The target was a DUF4267 domain-containing protein from Actinomycetes.

Target sequence: MEKEQARQLAETVAWGRIAIGVTALVAPTLPLRPWVGRDFAWQPRAKLLARSLGARDLALGIGVILALRHDGPVRGWVEGSGVADAGDCLSTLLAFGKLPKSGRWLVLLSAAGAAAAARIAAPAVD

Starting nanobody binder, numbered sequentially along the chain: QVQLQESGGGLVQAGGSLRLSCAASGNILGLLGMGWYRQAPGKEREFVAAIHWDFDTAYADSVKGRFTISRDNAKNTVYLQMNSLKPEDTAVYYCASDLEDYWGQGTQVTVSS

Co-folded model of the target and the binder:
């Protein structure tokens, strides 16, 4: 992958991650509902964890954007984002049978796609 | 900022009904989700019911079939119709939006046997 394509892919994924992170901070039941179920998404403990995961995603996405804008090293932020997405895949797989039938696939495929994008882009972003 | 005001609590005999209201000031978040929680003395706060912007609803198992949540977007208000009330439903009921959990003083619901 060429450097400019990798940087564009990294930036696109980062903005998407920022949007998800902000959403989880201000409206945690929206990202939780398809992942863990509508009833569980409203539990105070689930909302707390969703906000914490949102903060994680926001920090990772902002890290990529800031590195791109300041011509700093981007690879570490992209790889860290990929590790987080792989962790989300693993967490979803470990609980797979207990998650909502449609939403578990949505989250699994989205996280796997983002992790794959990070793996493909990271060697070429710098 | 959204501010939430609960009303409609009171004392009722077992088997009776009450309707709680939650009026929200500011309406940008009326497109998200709003819900009800309750807390009995000495117990942890628990989820009761919620309704999302697309009118999708969620209920705790203990209230399914007895409670109905609805929303009036023109009035920016959410209602909780509580039927077939039991002494176990006695609690302070709090309204919350997805954006922020508002649980100021709440509204007391007391169900006598």
């Amino acid at each position: 992958m060429e450097k400019e394509q990798a940087r564009q892919l990294a930036e696109t994924v980062a903005w998407g991650r920022i949007a998800i992170g902000v959403t989880a901070l201000v409206a945690p039941t929206l990202p939780l509902r398809p992942w863990v179920g509508r009833d569980f998404a409203w539990q105070p403990r689930a909302k707390l964890l969703a906000r914490s995961l949102g903060a994680r995603d926001l920090a990772l996405g902002i890290g990529v954007i800031l590195a791109l804008r300041h011509d700093g090293p981007v690879r570490g932020w992209v790889e860290g984002s990929g590790v987080a997405d792989a962790g989300d895949c693993l967490s979803t797989l470990l609980a797979f049978g207990k998650l909502p039938k449609s939403g578990r696939w949505l989250v699994l495929l989205s996280a796997a796609g983002a992790a794959a994008a990070a793996r493909i882009a990271a060697p070429a972003v710098d | 900022q959204v501010q939430l005001q609960e009303s409609g609590g009171g004392l009722v005999q077992a088997g009776g009904s009450l309707r709680l209201s939650c009026a929200a000031s500011g309406n940008i978040l009326g497109l998200l989700g709003m819900g009800w929680y309750r807390q009995a003395p000495g117990k942890e706060r628990e989820f009761v019911a919620a309704i999302h912007w697309d009118f999708d609803t969620a209920y705790a198992d203990s209230v399914k079939g007895r409670f109905t949540i609805s929303r009036d977007n023109a009035k920016n208000t959410v209602y909780l119709q509580m039927n077939s009330l039991k002494p176990e439903d006695t609690a302070v009921y709090y309204c919350a939006s997805d954006l922020e959990d508002y649980w100021g003083q709440g509204t007391q619901v007391t169900v006598s046997s």

All structures and binding outcomes were computed, and none was measured.

## Design 1

Placing valine at the binder's Ala50, glutamate at Asp56 and glutamine at Asp98 was a large predicted loss for binding. No reliable complex emerged, and the starting nanobody remained the working design. Ala50 had rested against target Trp42, Asp56 had paired with target Arg33 and Arg38, and Asp98 had hydrogen-bonded to target Thr29. Larger side chains may have disturbed these fits.

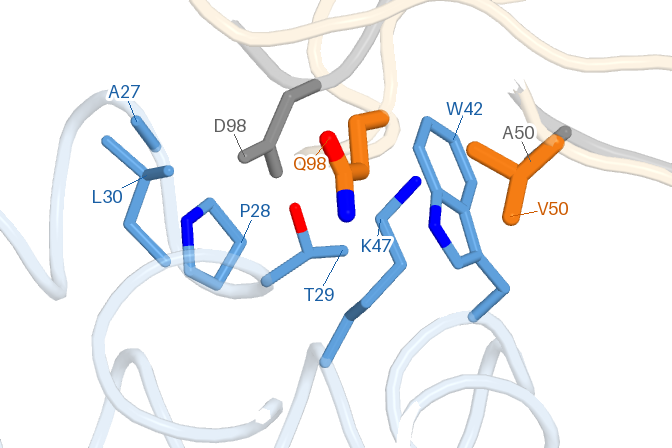
Gln98 and Val50, overlaid on the earlier pose near target Thr29 and Trp42, with old side chains gray, new ones orange and target residues blue. These views use one predicted model apiece and draw its polar contacts as dashes; the discussion ignores those that don't recur across predictions.

## Design 2

With tyrosine in place of Leu32 and Asp101 and glycine in place of Ala58, predicted binding was greatly diminished. The binder's placement became uncertain, and the edits were dropped. Tyrosine could not reproduce Asp101's salt bridge to target Lys47, and glycine removed the methyl group of a residue lying against target Arg38 and Asp39.

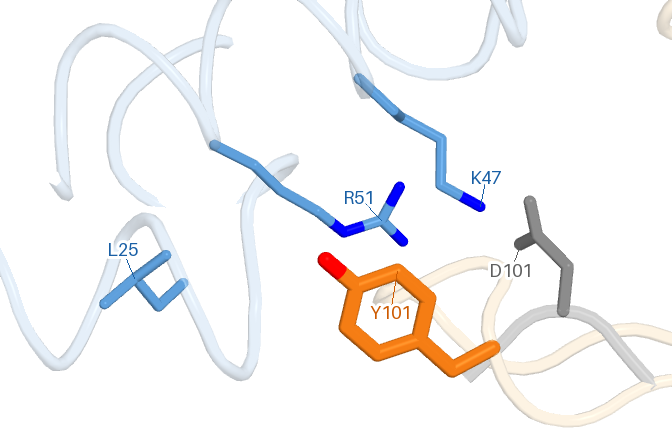
Tyr101, overlaid on the earlier pose near target Lys47 and Arg51.

## Design 3

Phenylalanine in place of Leu32 and Trp53, with isoleucine in place of Leu99, was predicted to leave binding about unchanged. Phe32 settled against target Val26 and Ala27, and Phe53 against target Leu30, where the old residues had made only glancing contact. Ile99 still touched target Val26 and added a backbone hydrogen bond to target Arg51. Losses at target Arg38 and Asp39, including the salt bridge from binder Lys64, may have offset these gains. The working design stood.

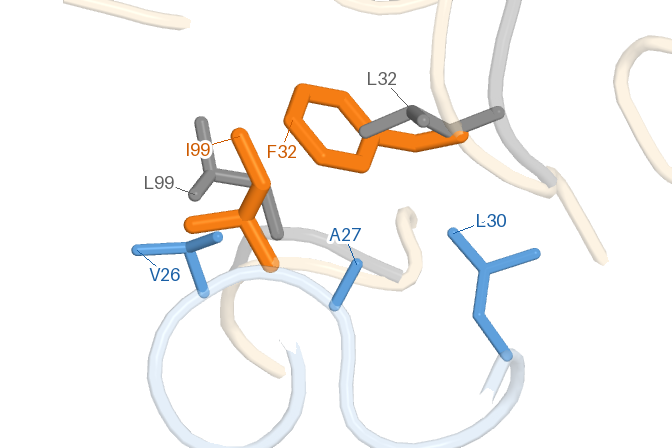
Ile99 and Phe32 beside target Val26, Ala27 and Leu30.

## Design 4

Asparagine in place of Gly33, with leucine in place of Thr57, was strongly unfavorable for predicted binding and was discarded. The complex could not be modelled convincingly. Gly33 had grazed target Trp42, where asparagine may have been too large. Thr57 had bonded to target Arg38 through its backbone, so that contact did not directly explain a side-chain preference.

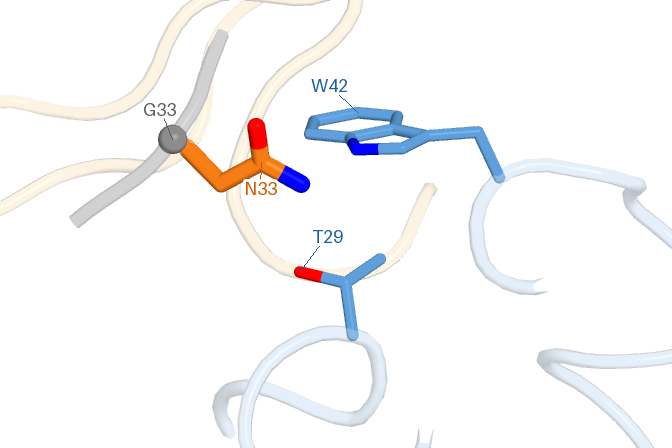
Asn33, overlaid on the earlier pose near target Thr29 and Trp42.

## Design 5

Glutamine in place of His52, phenylalanine in place of Trp53 and valine in place of Asp98 badly hurt predicted binding. The variant had no dependable pose and was not kept. His52 had held its ring against target Thr29, Arg33 and Trp42, and valine lacked Asp98's hydrogen-bonding side chain. Phe53 had been tolerated in design 3, making the other edits likelier causes.

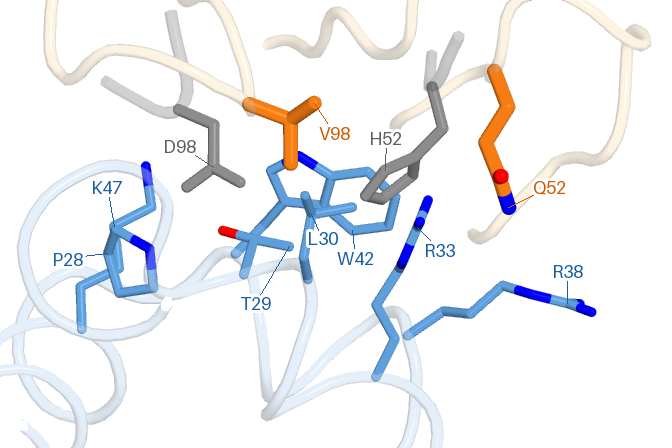
Val98 and Gln52 with target Thr29, Arg33 and Trp42.

## Design 6

Serine in place of Gly35, with phenylalanine in place of Leu99, was a large computed loss for binding. The pose was unresolved, and neither edit was retained. Gly35 had skimmed target Trp42 and Leu99 had leaned on target Val26, so added bulk could have crowded either site.

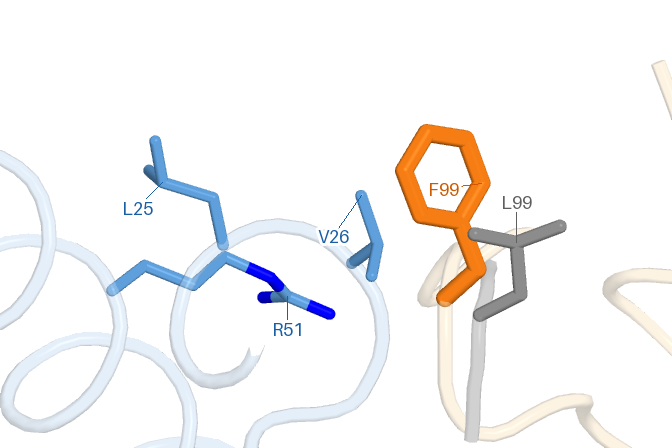
Phe99 near target Leu25, Val26 and Arg51.

## Design 7

With tryptophan in place of Asp54 and asparagine in place of Thr57, modelled binding was sharply diminished. No credible complex formed, and both edits were dropped. Tryptophan removed the negative charge that had paired with target Arg33, a plausible cause, although the edit at 57 could also have contributed.

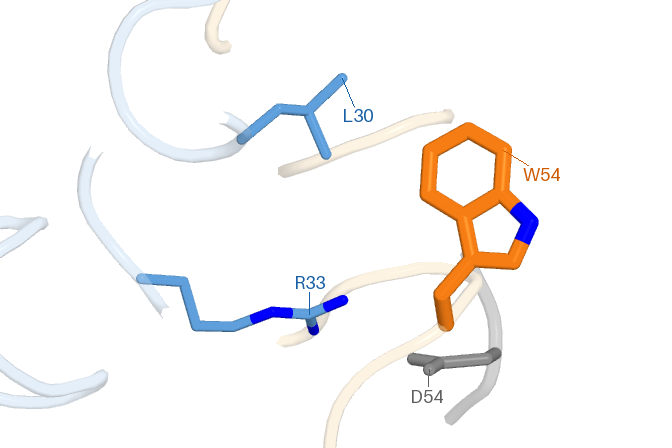
Trp54, overlaid on the earlier pose near target Leu30 and Arg33.

## Design 8

Phenylalanine in place of Asp54, with tyrosine in place of Asp56, was predicted to weaken binding greatly. The variant lacked a trustworthy pose and was set aside. Both aspartates had formed salt bridges to target Arg33, and Asp56 another to target Arg38. Aromatic rings can stack on arginine, but apparently did not replace that charge pairing.

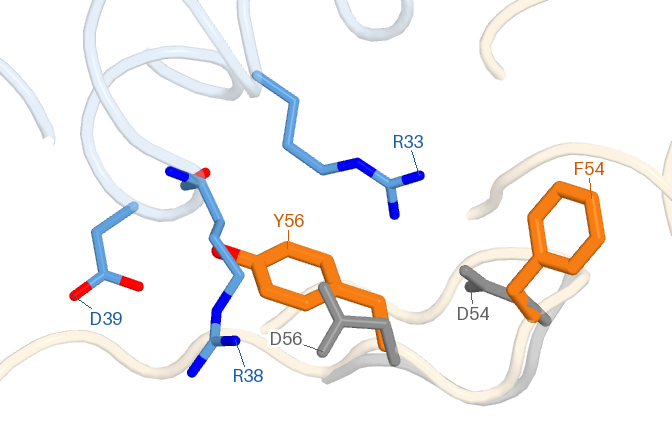
Tyr56 and Phe54, overlaid on the earlier pose near target Arg33 and Arg38.

## Design 9

Leucine in place of Gly35, glutamate in place of Asp54 and phenylalanine in place of Ala96 were together highly unfavorable for predicted binding. Docking was uncertain, and none was kept. Glutamate preserved the charge facing target Arg33, though with longer reach. The other edits put bulk where small residues had brushed target Trp42, possibly obstructing its ring.

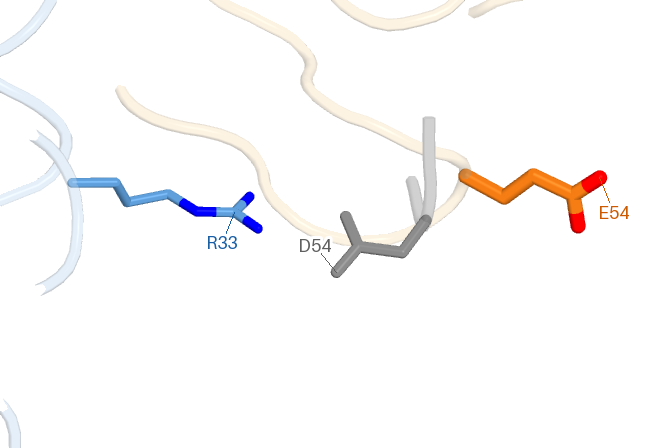
Glu54, overlaid on the earlier pose near target Arg33.

## Design 10

Glutamate in place of Gly35, isoleucine in place of Ala50 and glutamine in place of Asp54 severely hurt predicted binding. No firm pose was found, and the working design stood. Two small residues beside target Trp42 had grown, and a charge facing target Arg33 had gone. Either could have been responsible.

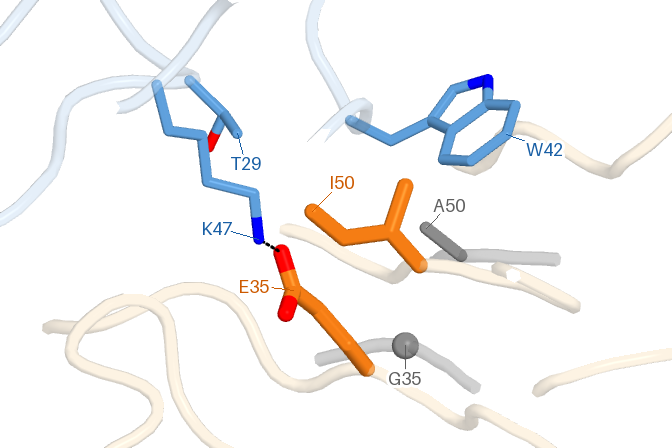
Ile50 and Glu35 near target Thr29, Trp42 and Lys47.

## Design 11

Tyrosine in place of both His52 and Trp53 was a large predicted gain for binding, and this became the working design. Tyr52 kept histidine's contacts with target Thr29, Arg33 and Trp42, including the hydrogen bond to Trp42. It also reached target Leu30 and Arg38 and hydrogen-bonded to the Arg38 backbone. Tyr53 sat against target Leu30, which tryptophan had only brushed. These additions apparently outweighed a lost hydrogen bond from binder Tyr37 to target Lys47, though neither edit was tested alone.

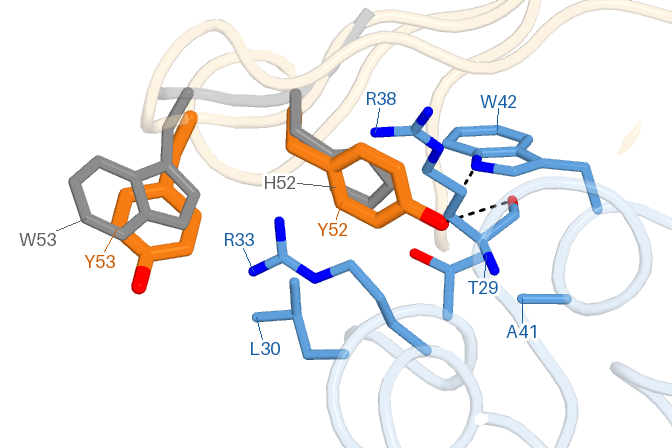
Tyr52 and Tyr53 with target Leu30, Arg33, Arg38 and Trp42.

## Design 12

With glutamate in place of Tyr52 and tryptophan in place of Asp98, predicted binding was greatly diminished. The pose became unreliable, and both edits were rejected. Glutamate removed a ring that touched five target residues, while bulky tryptophan was unlikely to reproduce Asp98's hydrogen bonds to target Thr29.

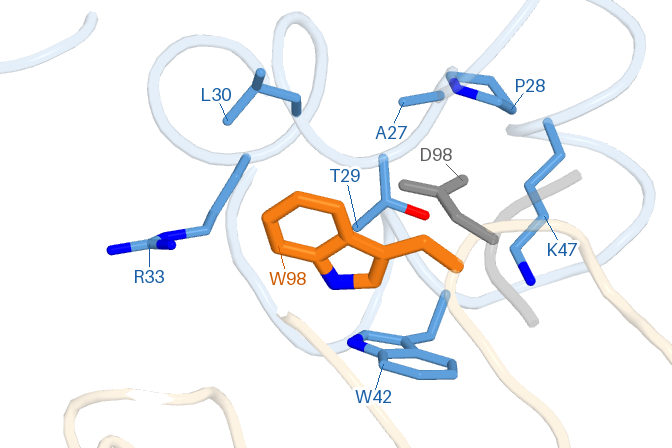
Trp98 near target Ala27, Pro28, Thr29 and Trp42.

## Design 13

Isoleucine in place of Met34, methionine in place of Leu99 and tyrosine in place of Glu100 were predicted to strengthen binding, and all entered the working design. The contacts did not explain the gain. Position 34 still grazed target Trp42 and position 100 target Arg51, while Met99 kept leucine's contact with target Val26 and backbone bond to Arg51. Binder Tyr59 lost a backbone hydrogen bond to target Asp39.

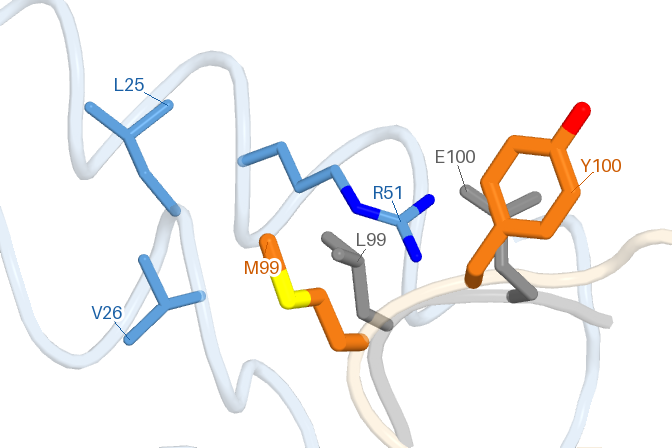
Met99 and Tyr100 near target Val26 and Arg51.

## Design 14

Proline in place of Ile28, serine in place of Gly33 and leucine in place of Met99 were favorable for predicted binding and were carried into the working design. Ser33 pressed against target Trp42 more fully than glycine had, suggesting room for a small side chain. Pro28 made no steady target contact. The restored Leu99 kept target Val26 but lacked the backbone bond to target Arg51.

Binder Tyr100 now met target Val26, adding a hydrogen bond between their backbones, and binder Asp98 gained a salt bridge to target Lys47. These gains may have outweighed the loss of binder Tyr52's contact with target Leu30 and of backbone bonds from binder Ser97 and Asp98 to Lys47.

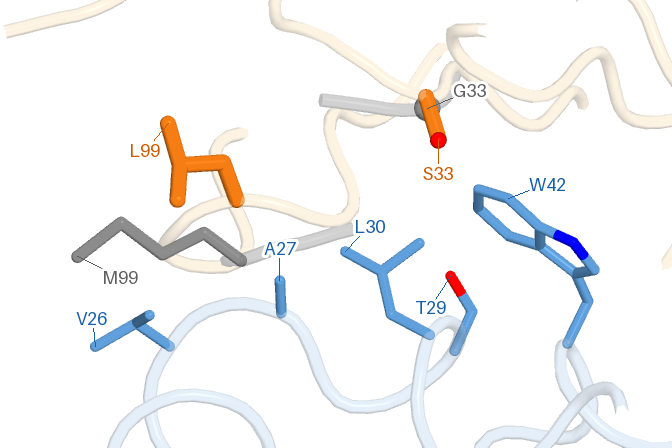
Leu99 and Ser33 with target Val26 and Trp42.

## Design 15

Tyrosine in place of Ala58, isoleucine in place of Asp98 and valine in place of Tyr100 badly hurt predicted binding. The complex was poorly defined, and the edits were dropped. Isoleucine could supply neither Asp98's side-chain bonding to target Thr29 nor its salt bridge to target Lys47. Valine offered target Val26 less surface, and tyrosine may have crowded target Arg38 and Asp39.

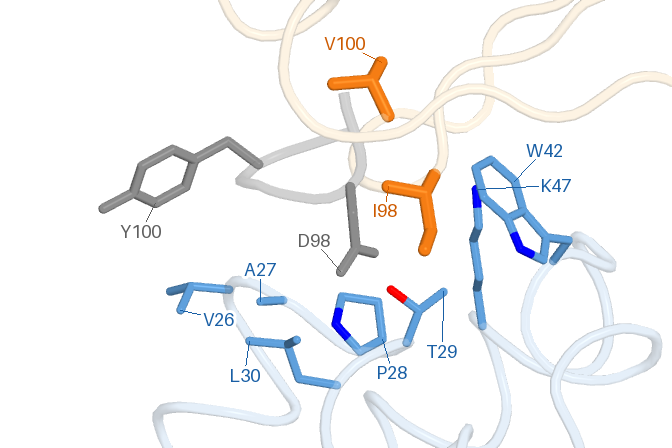
Ile98 and Val100 near target Val26, Thr29 and Lys47.

## Design 16

Valine in place of Gly35, aspartate in place of Tyr53 and arginine in place of Tyr59 were a large predicted loss for binding. No pose was well supported, and none of the edits was kept. Valine added bulk beside target Trp42, and aspartate put charge where a ring had met the nonpolar target Leu30. Tyr59 had only skimmed target Asp39.

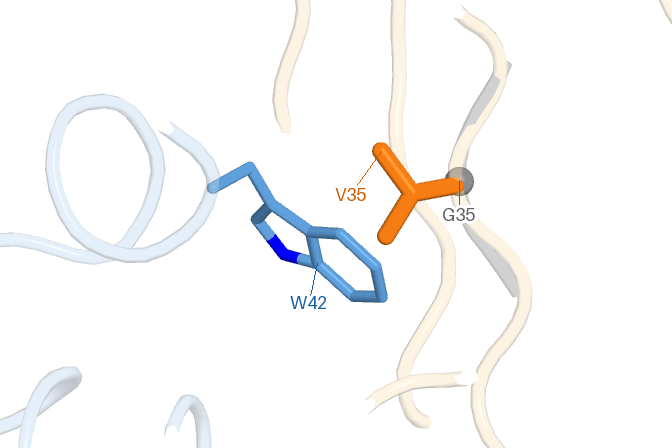
Val35, overlaid on the earlier pose near target Trp42.

## Design 17

With valine in place of Ile34 and phenylalanine in place of Tyr52 and Tyr53, computed binding was greatly diminished, and the working design stood. Val34 still grazed target Trp42, and Phe53 still met target Leu30. Phe52 lay against target Thr29, Arg33, Arg38 and Trp42 but lost both of tyrosine's hydrogen bonds, to the Arg38 backbone and to Trp42. This implicated the missing hydroxyl, although binder Asp98 also lost its salt bridge to target Lys47.

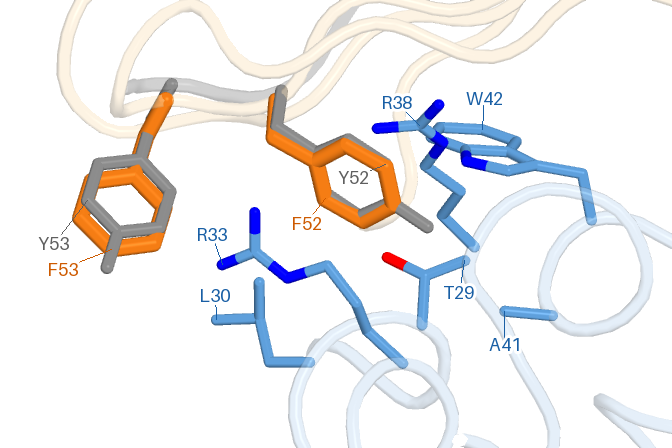
Phe52 and Phe53 with target Leu30, Arg38 and Trp42.

## Design 18

Serine in place of Gly35, isoleucine in place of Tyr52 and phenylalanine in place of Tyr100 were predicted to weaken binding severely. The binder could not be placed reliably, and the edits were discarded. Isoleucine lacked the ring and hydroxyl that had engaged target Arg38 and Trp42, and serine may again have crowded Trp42. Phenylalanine could in principle have kept the contacts with target Val26.

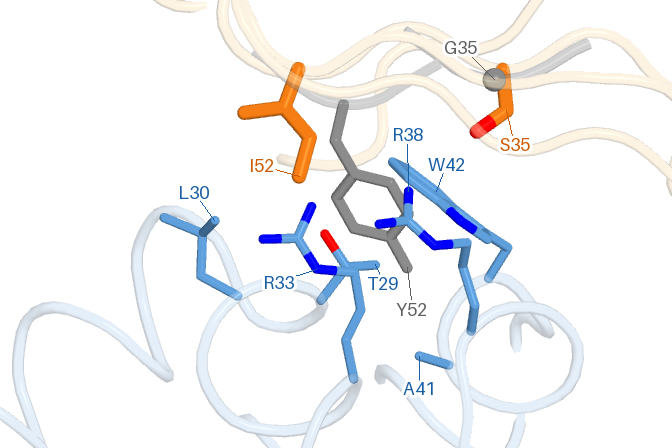
Ile52 and Ser35 near target Arg33, Arg38 and Trp42.

## Design 19

Leucine in place of Tyr52, with arginine in place of Tyr53, was strongly unfavorable for predicted binding. No dependable complex resulted, and neither edit was kept. Leucine could not form Tyr52's side-chain hydrogen bonds, and arginine probably suited neither the nonpolar target Leu30 nor the positive target Arg33.

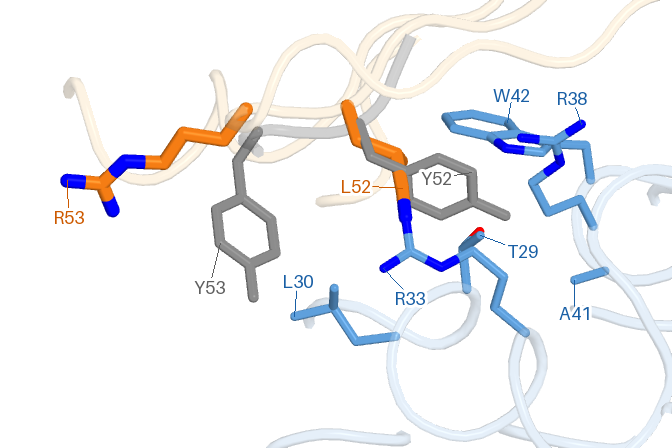
Leu52 and Arg53 near target Leu30, Arg33 and Arg38.

## Final design and target preferences

Design 14 was the best overall, with a confidently modelled interface and far better predicted binding than the start. It carried the new residues Pro28, Ser33, Ile34, Tyr52, Tyr53 and Tyr100.

Final sequence: QVQLQESGGGLVQAGGSLRLSCAASGNPLGLLSIGWYRQAPGKEREFVAAIYYDFDTAYADSVKGRFTISRDNAKNTVYLQMNSLKPEDTAVYYCASDLYDYWGQGTQVTVSS

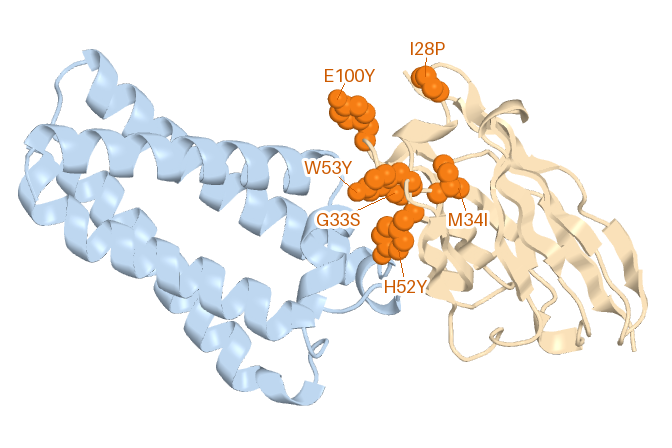
The final complex, with the target pale blue, the binder pale orange and side chains differing from the start as orange spheres.

The predictions favored enclosing target Trp42 with the binder's aromatic Tyr37, Phe47 and Tyr52 and its small Ser33 and Ala50, while leaving Gly35 bare. Position 52 did best with tyrosine's ring and hydroxyl, and position 53 with an aromatic ring against target Leu30. Binder Leu99 and Tyr100 covered target Val26.

They also favored complementary charges: binder Asp54 and Asp56 against target Arg33 and Arg38, Asp98 against target Thr29 and Lys47, Asp101 against target Arg51, and Lys64 against target Asp39. Every design that enlarged binder Gly35 or Ala50, replaced Asp54, Asp56, Thr57, Ala58 or Asp98, or put charge at 53 was predicted to bind far worse. Those edits always came with others, so the case for avoiding each remained an inference.